Mutations in a minibinder against a Marinomonas protein-tyrosine-phosphatase

The site on this Marinomonas protein-tyrosine-phosphatase posed a problem of mixed chemistry. A largely helical surface offered small nonpolar side chains among charged ones, so a binder had to cover the former without stranding the latter away from water or a polar partner. All structures and binding outcomes reported here were computed rather than measured.

Target sequence: MLSILFICSGNTCRSPMAEAVTKSWLSTNFRTHEMKVSSAGTHATPNSPASPEAVIALAKHNIPYEGKSQLLSAELLKEQDIILVMTKEHLRHTQELIAQNKVVKNQTVLTLHPEQDIPDPLGKGQQLYDKIANEFMVLIPSRLQPYLTESA

Starting 68-residue minibinder: QENHKDKMEKRFRELIEYVKELIKSRDYSKEEIEAVFEALARYFKSFDPDFKDLIDELEEIYDEYFNQ

Co-folded model of the target and the binder:
Amino acid sequence: MLSILFICSGNTCRSPMAEAVTKSWLSTNFRTHEMKVSSAGTHATPNSPASPEAVIALAKHNIPYEGKSQLLSAELLKEQDIILVMTKEHLRHTQELIAQNKVVKNQTVLTLHPEQDIPDPLGKGQQLYDKIANEFMVLIPSRLQPYLTESA
Amino acid sequence: QENHKDKMEKRFRELIEYVKELIKSRDYSKEEIEAVFEALARYFKSFDPDFKDLIDELEEIYDEYFNQ
Repeated sequence: MLSILFICSGNTCRSPMAEAVTKSWLSTNFRTHEMKVSSAGTHATPNSPASPEAVIALAKHNIPYEGKSQLLSAELLKEQDIILVMTKEHLRHTQELIAQNKVVKNQTVLTLHPEQDIPDPLGKGQQLYDKIANEFMVLIPSRLQPYLTESA
Repeated sequence: QENHKDKMEKRFRELIEYVKELIKSRDYSKEEIEAVFEALARYFKSFDPDFKDLIDELEEIYDEYFNQ
């Protein structure tokens, strides 16, 4: 079983949506036993609910989310096989924590979108949350498919 | 300065208007609209009792949409 961690800043907008989309995709494909999925924020206030706009965007795809925010930590990073971040700044922050922690583990750390940062939708209206969720429905299978085991 | 409750009420009223627009668009199935109503109602209820009137308003919109 691979452990997947999505990272953004607050863990109330982008990374909760990514976590939820991934869990839904694994369930639909009968692969929930292959990956354990979580999310965290580089500057999260712990135990905050996802923003209502994120919940609404996911509900439009019939995807539930009831998770709580958590702060990114070295302890959390040690548990992960694949780490997917929303922006290049998140990537730099995460790589610094890994280096400081001297973790002896073969981890993959990537930006979720290979070419551009995922914009921060906080305070920018429902339409941006919807656009990001729609993009995740396509992007996440593309990024994670190579890590699934062969179909039987 | 604007207090936290007033900011949340304004935000929630915008979300109620968004749900009305979603219904008018006709781009979504009844099942999808119901999922949005349920998700938003649960979110509003996590702030009870401060937003009881908004929860009631959301429920009225739900009843009108699904009791045709």

In the starting model, binder R11, L15 and Y43 gathered around target P52, with R11 also forming a salt bridge to target E53. Binder Y18, V36 and L40 covered target I56, while binder L22 and Y28 lay against target K60. Y18 also hydrogen-bonded to target K60 and D130, and binder R42 paired with target E66. Each candidate was made from the best design so far, the incumbent, and compared with it. All mutations were in the binder.

The L15T variant, altered in helix 1, was predicted to bind the target far better. Leucine had contacted target P52, whereas threonine reached both P52 and I56. Binder F12 also settled against P52, although binder Y43 lost touch with target S51. The shorter, branched side chain may have let the helix sit more snugly over the proline. This candidate became the incumbent.

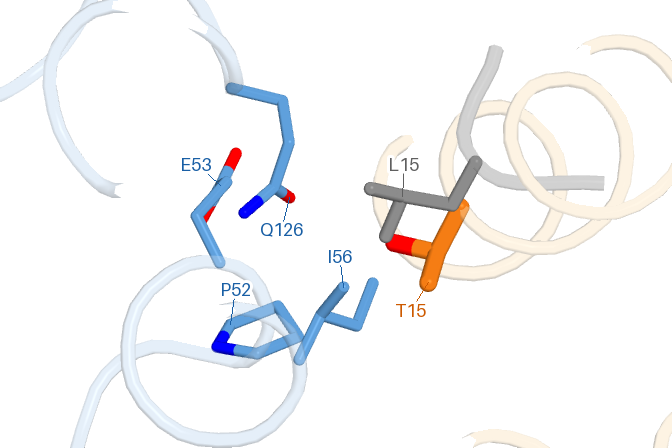
L15T near target P52, E53, I56 and Q126, with the old side chain in gray, the new one in orange and target residues in blue. Here and below, any dashes link polar atoms that lie close in one sampled model; the description keeps to bonds found in a majority of the models.

Carrying E32W in helix 2, the binder was expected to attach much less firmly. Glutamate had only grazed target K60, and the tryptophan variant could not be placed reliably on the target. A large indole may have been hard to accommodate at this polar edge, and the mutation was dropped.

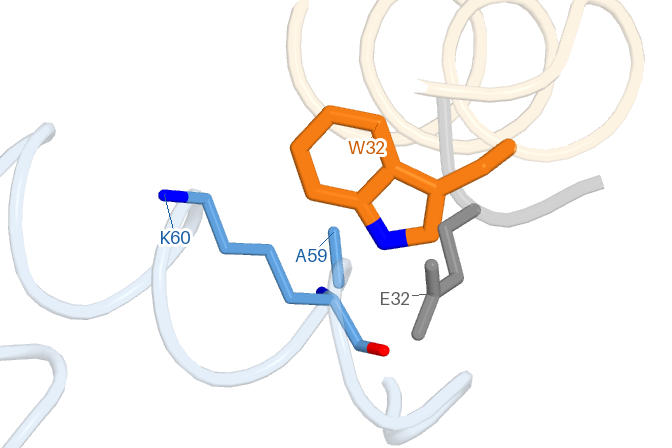
E32W near target A59 and K60.

In the presence of Y43W, also in helix 2, modelled binding appeared diminished. Like tyrosine, tryptophan contacted target P49, P52 and V55 and hydrogen-bonded to the A50 backbone. Elsewhere, however, binder F12 left target P52, T15 left target I56, and Y18 lost its hydrogen bond to target K60. The larger ring seemed to fit at its neighbors' expense, so tyrosine stayed.

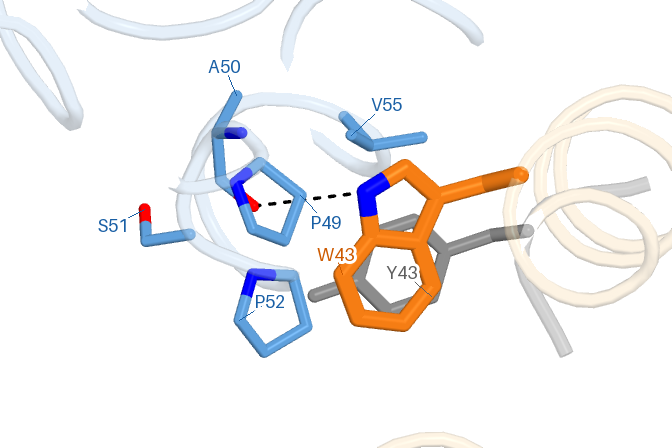
Y43W among target P49, A50, S51, P52 and V55.

As far as predicted binding went, A35W/Y43W was strongly detrimental. Binder A35, in helix 2, had lightly brushed target A59 and N62. With both tryptophans present, no dependable binding arrangement emerged, leaving no contacts from which to apportion the loss. The pair was set aside.

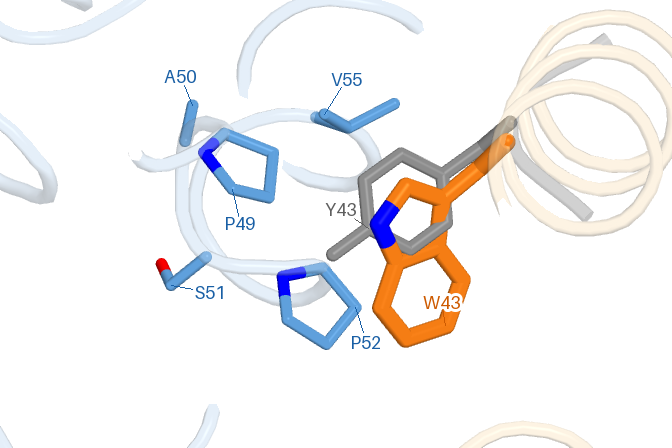
Y43W near target P49, A50, P52 and V55, with the variant laid onto the earlier design's pose.

The binder with A35F/A39R fell far short of the incumbent in the prediction and was discarded. Both helix 2 alanines had lain just within reach of the target, A35 by its A59 and N62, and A39 by its V55 and A59. The variant's placement was uncertain. One or both larger side chains may have obstructed the helix's approach.

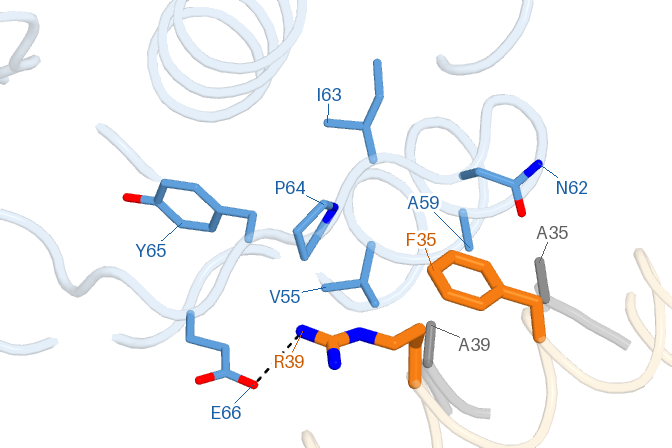
A35F/A39R near target V55, A59, N62 and E66.

Y18W/Y43H seemed to hurt computed binding severely. Binder Y18, in helix 1, had rested against target I56, K60 and Q126 and hydrogen-bonded to K60, while Y43 had bonded to the target A50 backbone. The variant yielded no trustworthy complex. Both replacements changed ring size and the position of polar atoms, but their effects could not be separated, and neither was kept.

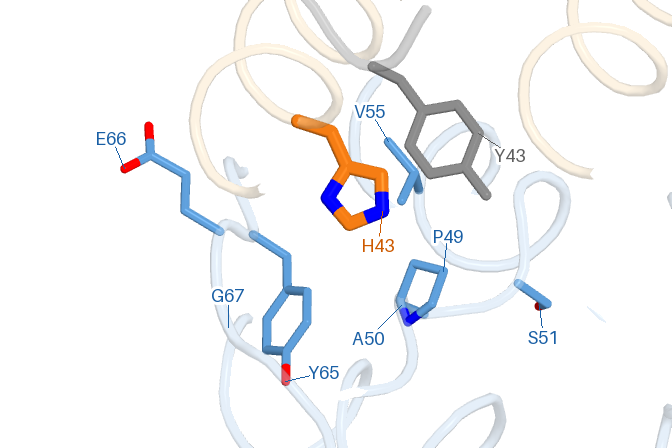
Y43H near target P49, A50, S51 and V55.

The Y18F/Y28D variant was predicted to bind worse. Phenylalanine retained target I56 and Q126 but, lacking a hydroxyl, gave up the hydrogen bond to target K60. In the binder's loop, Y28 had leaned on that same lysine, whereas aspartate found no steady partner. Binder T15 also lost target I56, and Y43 lost target P52. Releasing the lysine plausibly contributed, and the incumbent stood.

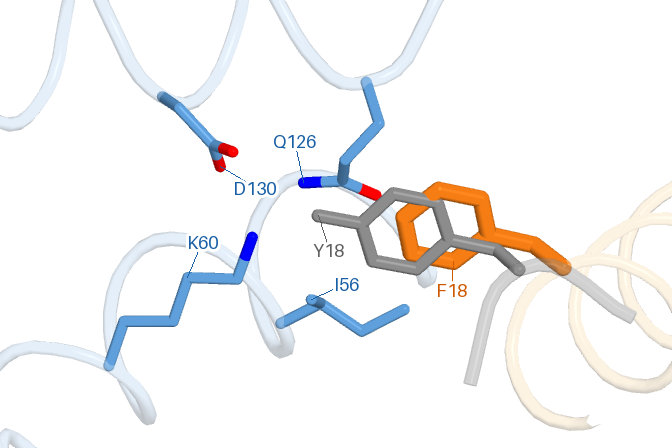
Y18F near target I56, K60, Q126 and D130.

Carrying R11H/Y28E, the binder was expected to attach more firmly. In helix 1, arginine's salt bridge to target E53 gave way to a histidine that hydrogen-bonded to E53 and nestled against both it and P52. In the loop, glutamate replaced tyrosine's packing with a salt bridge to target K60, perhaps because it reached farther than aspartate had. Either change could have supplied the gain, and both entered the incumbent.

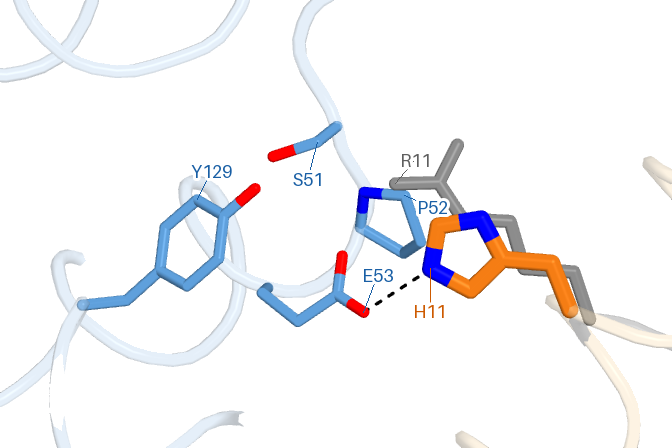
R11H near target S51, P52, E53 and Y129.

In the presence of L22E, in helix 1, modelled binding appeared greatly diminished. Leucine had skimmed target K60, but glutamate formed no salt bridge there and only brushed target Q126 as the binder shifted. Binder H11 lost target E53, F12 moved from target P52 to P49, and Y18 gained contact with target E53 and a hydrogen bond to Q126. The charge may have disturbed a position suited to a nonpolar residue, so leucine remained.

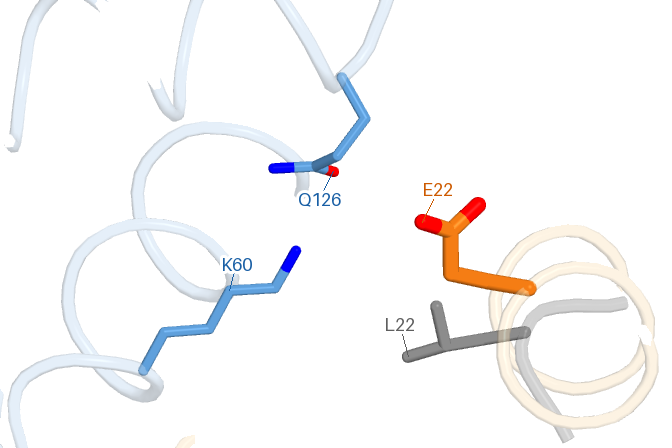
L22E near target K60 and Q126, with the old binder laid onto the new pose.

For predicted binding, E32Q/V36I in helix 2 was beneficial. Where glutamate had scarcely met target K60, glutamine hydrogen-bonded to its backbone, plausibly because an amide can donate a hydrogen bond and a carboxylate cannot. Isoleucine kept valine's contacts with target I56 and K60, and its extra carbon may have filled the space better. The two were carried forward together, their shares of the gain unresolved.

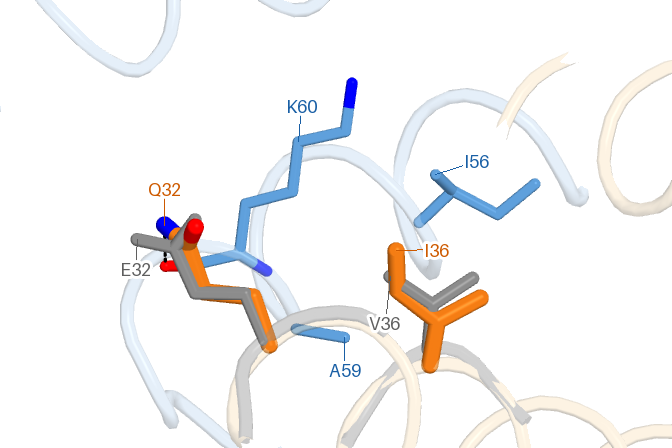
E32Q/V36I near target I56, A59 and K60.

The binder with Y43W, now made on this incumbent, was computed to underperform it by a wide margin. Tryptophan preserved the hydrogen bond to the target A50 backbone and the contacts with P52 and V55. It also reached target P49, as did binder M8. These contacts did not explain the decline, and the mutation was not adopted.

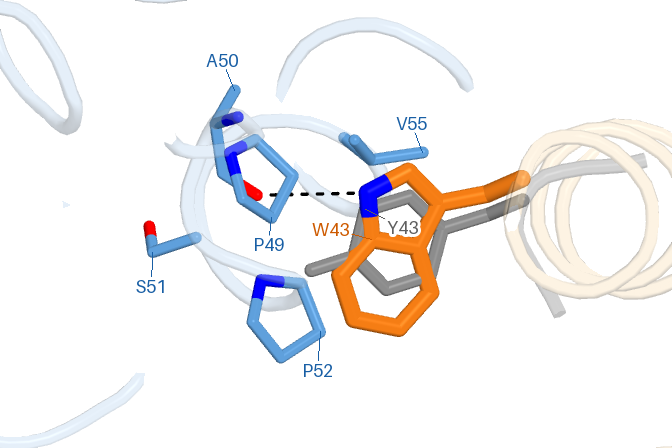
Y43W among target P49, A50, S51, P52 and V55.

A35W/Y43W, revisited on the current incumbent, seemed to hurt predicted binding badly. W35 extended beyond alanine's slight contacts to lie against target N62, I63 and P64. W43 retained target P52 but lost V55 and the A50 hydrogen bond, and binder F12 came away from P52. New contact at one end of the site apparently failed to offset losses at the other, and the pair was rejected.

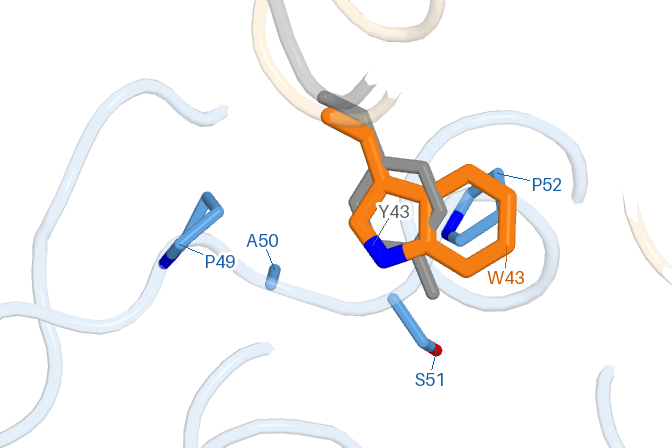
Y43W near target P49, A50, S51 and P52, with the old binder laid onto the new pose.

The T15L/D48N variant was predicted to bind far worse and was not retained. The restored leucine touched target E53 as well as P52, and binder Y43 regained target S51, but Y18 lost target I56. Loop position 48 had no steady target contact as either residue. The earlier result for L15T alone made leucine the likelier cause, although D48N was not isolated.

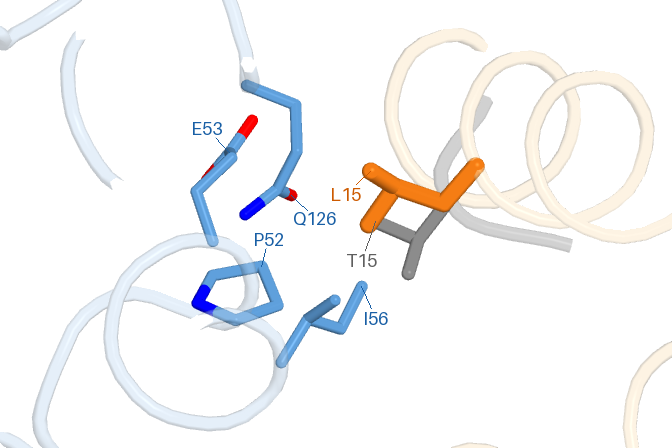
T15L near target P52, E53, I56 and Q126.

Carrying R13Q/Y43W, the binder was expected to attach much less firmly. Position 13, in helix 1, made no lasting target contact before or after. W43 reproduced tyrosine's contacts, while binder F12 again lost target P52. The outcome resembled that of Y43W alone and so revealed little about R13Q. Neither mutation advanced.

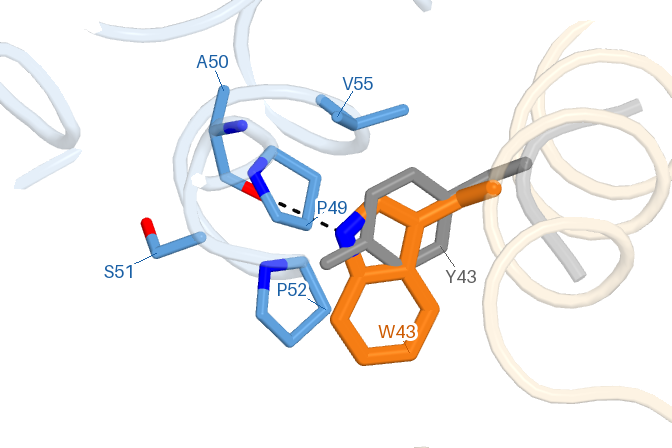
Y43W among target P49, A50, S51, P52 and V55.

In the presence of L40T, in helix 2, modelled binding appeared sharply diminished. Leucine had pressed against target I56, and the threonine variant had no reliable position on the target. A shorter, more polar side chain probably covered the isoleucine poorly and may also have weakened the helix. Leucine was kept.

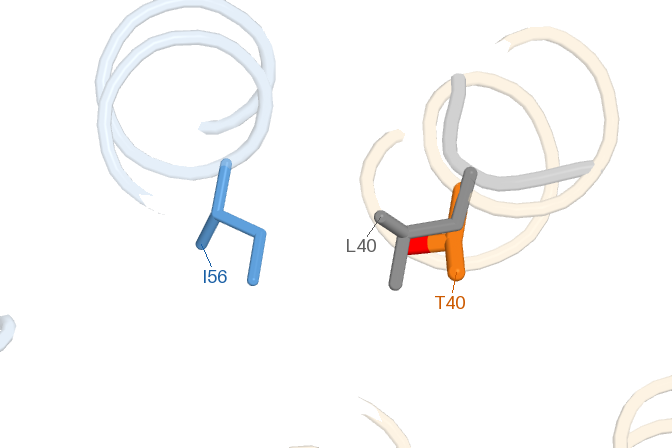
L40T near target I56, with the variant laid onto the earlier design's pose.

As far as predicted binding went, A35W alone was about neutral. Alanine's faint contacts with target A59 and N62 were replaced by fuller ones with K60, H61 and N62. This edge evidently had room for a large ring without rewarding it, which pointed toward Y43W as the main liability in the earlier pairing. The incumbent was unchanged.

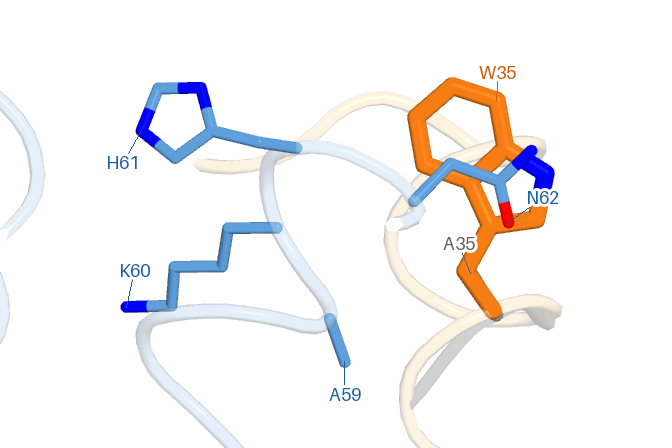
A35W near target A59, K60, H61 and N62.

The binder with E28L underperformed the incumbent in the prediction. Leucine still touched target K60 but could not form glutamate's salt bridge, and a new contact between binder R42 and target E66 did not compensate. This single change supported a role for the charge pair, and glutamate stayed in the loop.

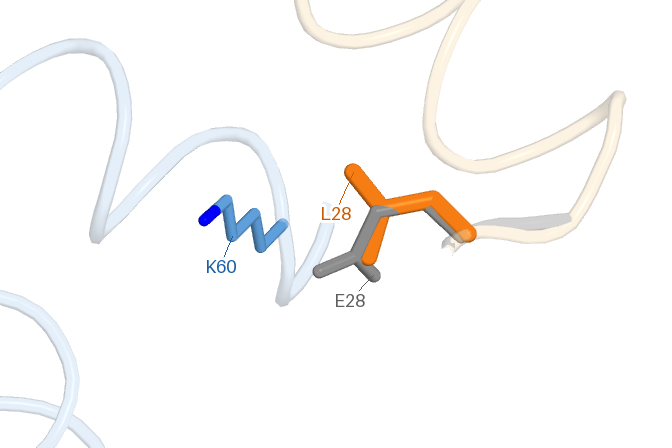
E28L beside target K60.

L40T/Y43W seemed to hurt computed binding greatly. The pair replaced the leucine covering target I56 and the tyrosine beside target A50, P52 and V55, and no credible complex resulted. Each mutation had been unfavorable alone, and the larger residue evidently did not make up for the smaller one. Both were discarded.

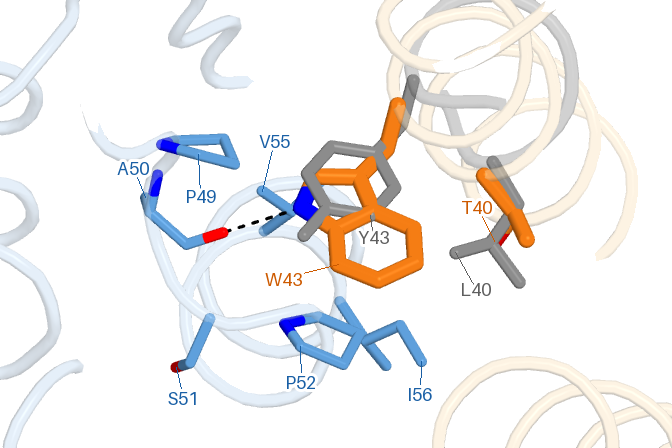
L40T/Y43W near target P49, A50, P52, V55 and I56.

The I36V/Y43W variant was predicted to bind far worse and was also dropped. Valine held target I56 but lost isoleucine's contact with K60, while W43 kept tyrosine's contacts. Because Y43W alone had already caused a large decline, the value of isoleucine could not be judged separately.

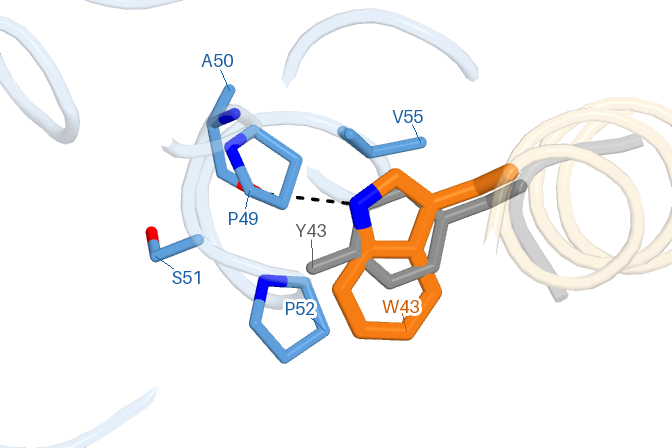
Y43W among target P49, A50, S51, P52 and V55.

The best design overall carried R11H/L15T/Y28E/E32Q/V36I. It was predicted to bind far better than the starting design, with a confidently modelled interface.

Final sequence: QENHKDKMEKHFRETIEYVKELIKSRDESKEQIEAIFEALARYFKSFDPDFKDLIDELEEIYDEYFNQ

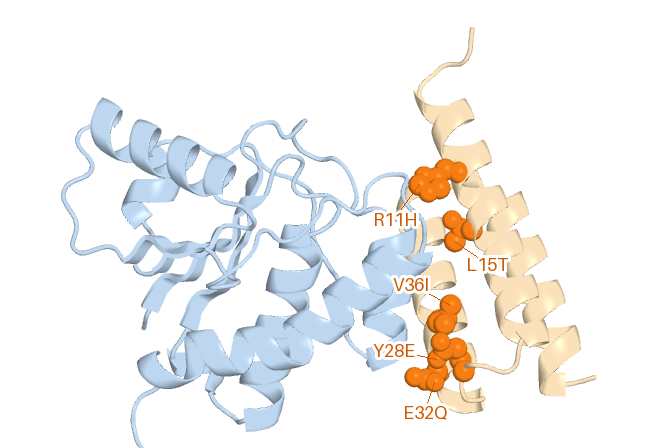
The final complex, with the target in pale blue, the binder in pale orange and side chains that differ from the start as orange spheres.

The predictions favored a close fit around target P52 and I56. At P52, this meant a compact threonine at binder position 15, supported by F12 and by Y43, which also hydrogen-bonded to the target A50 backbone. Binder F47 covered target P49 nearby. Target I56 was served by nonpolar side chains at binder positions 36 and 40 and by the ring of Y18. Around this center, the favored design offered specific polar partners: H11 for target E53, the Y18 hydroxyl and E28 carboxylate for target K60, and Q32 for that lysine's backbone. Support for H11, Q32 and I36 came only from paired mutations.

The predictions disfavored tryptophan at binder positions 32 and 43, glutamate at 22, threonine at 40 and loss of the charge at 28, while extra bulk at 35 brought no benefit. Overall, they favored side chains of matching size and polarity over those that simply touched more of the target.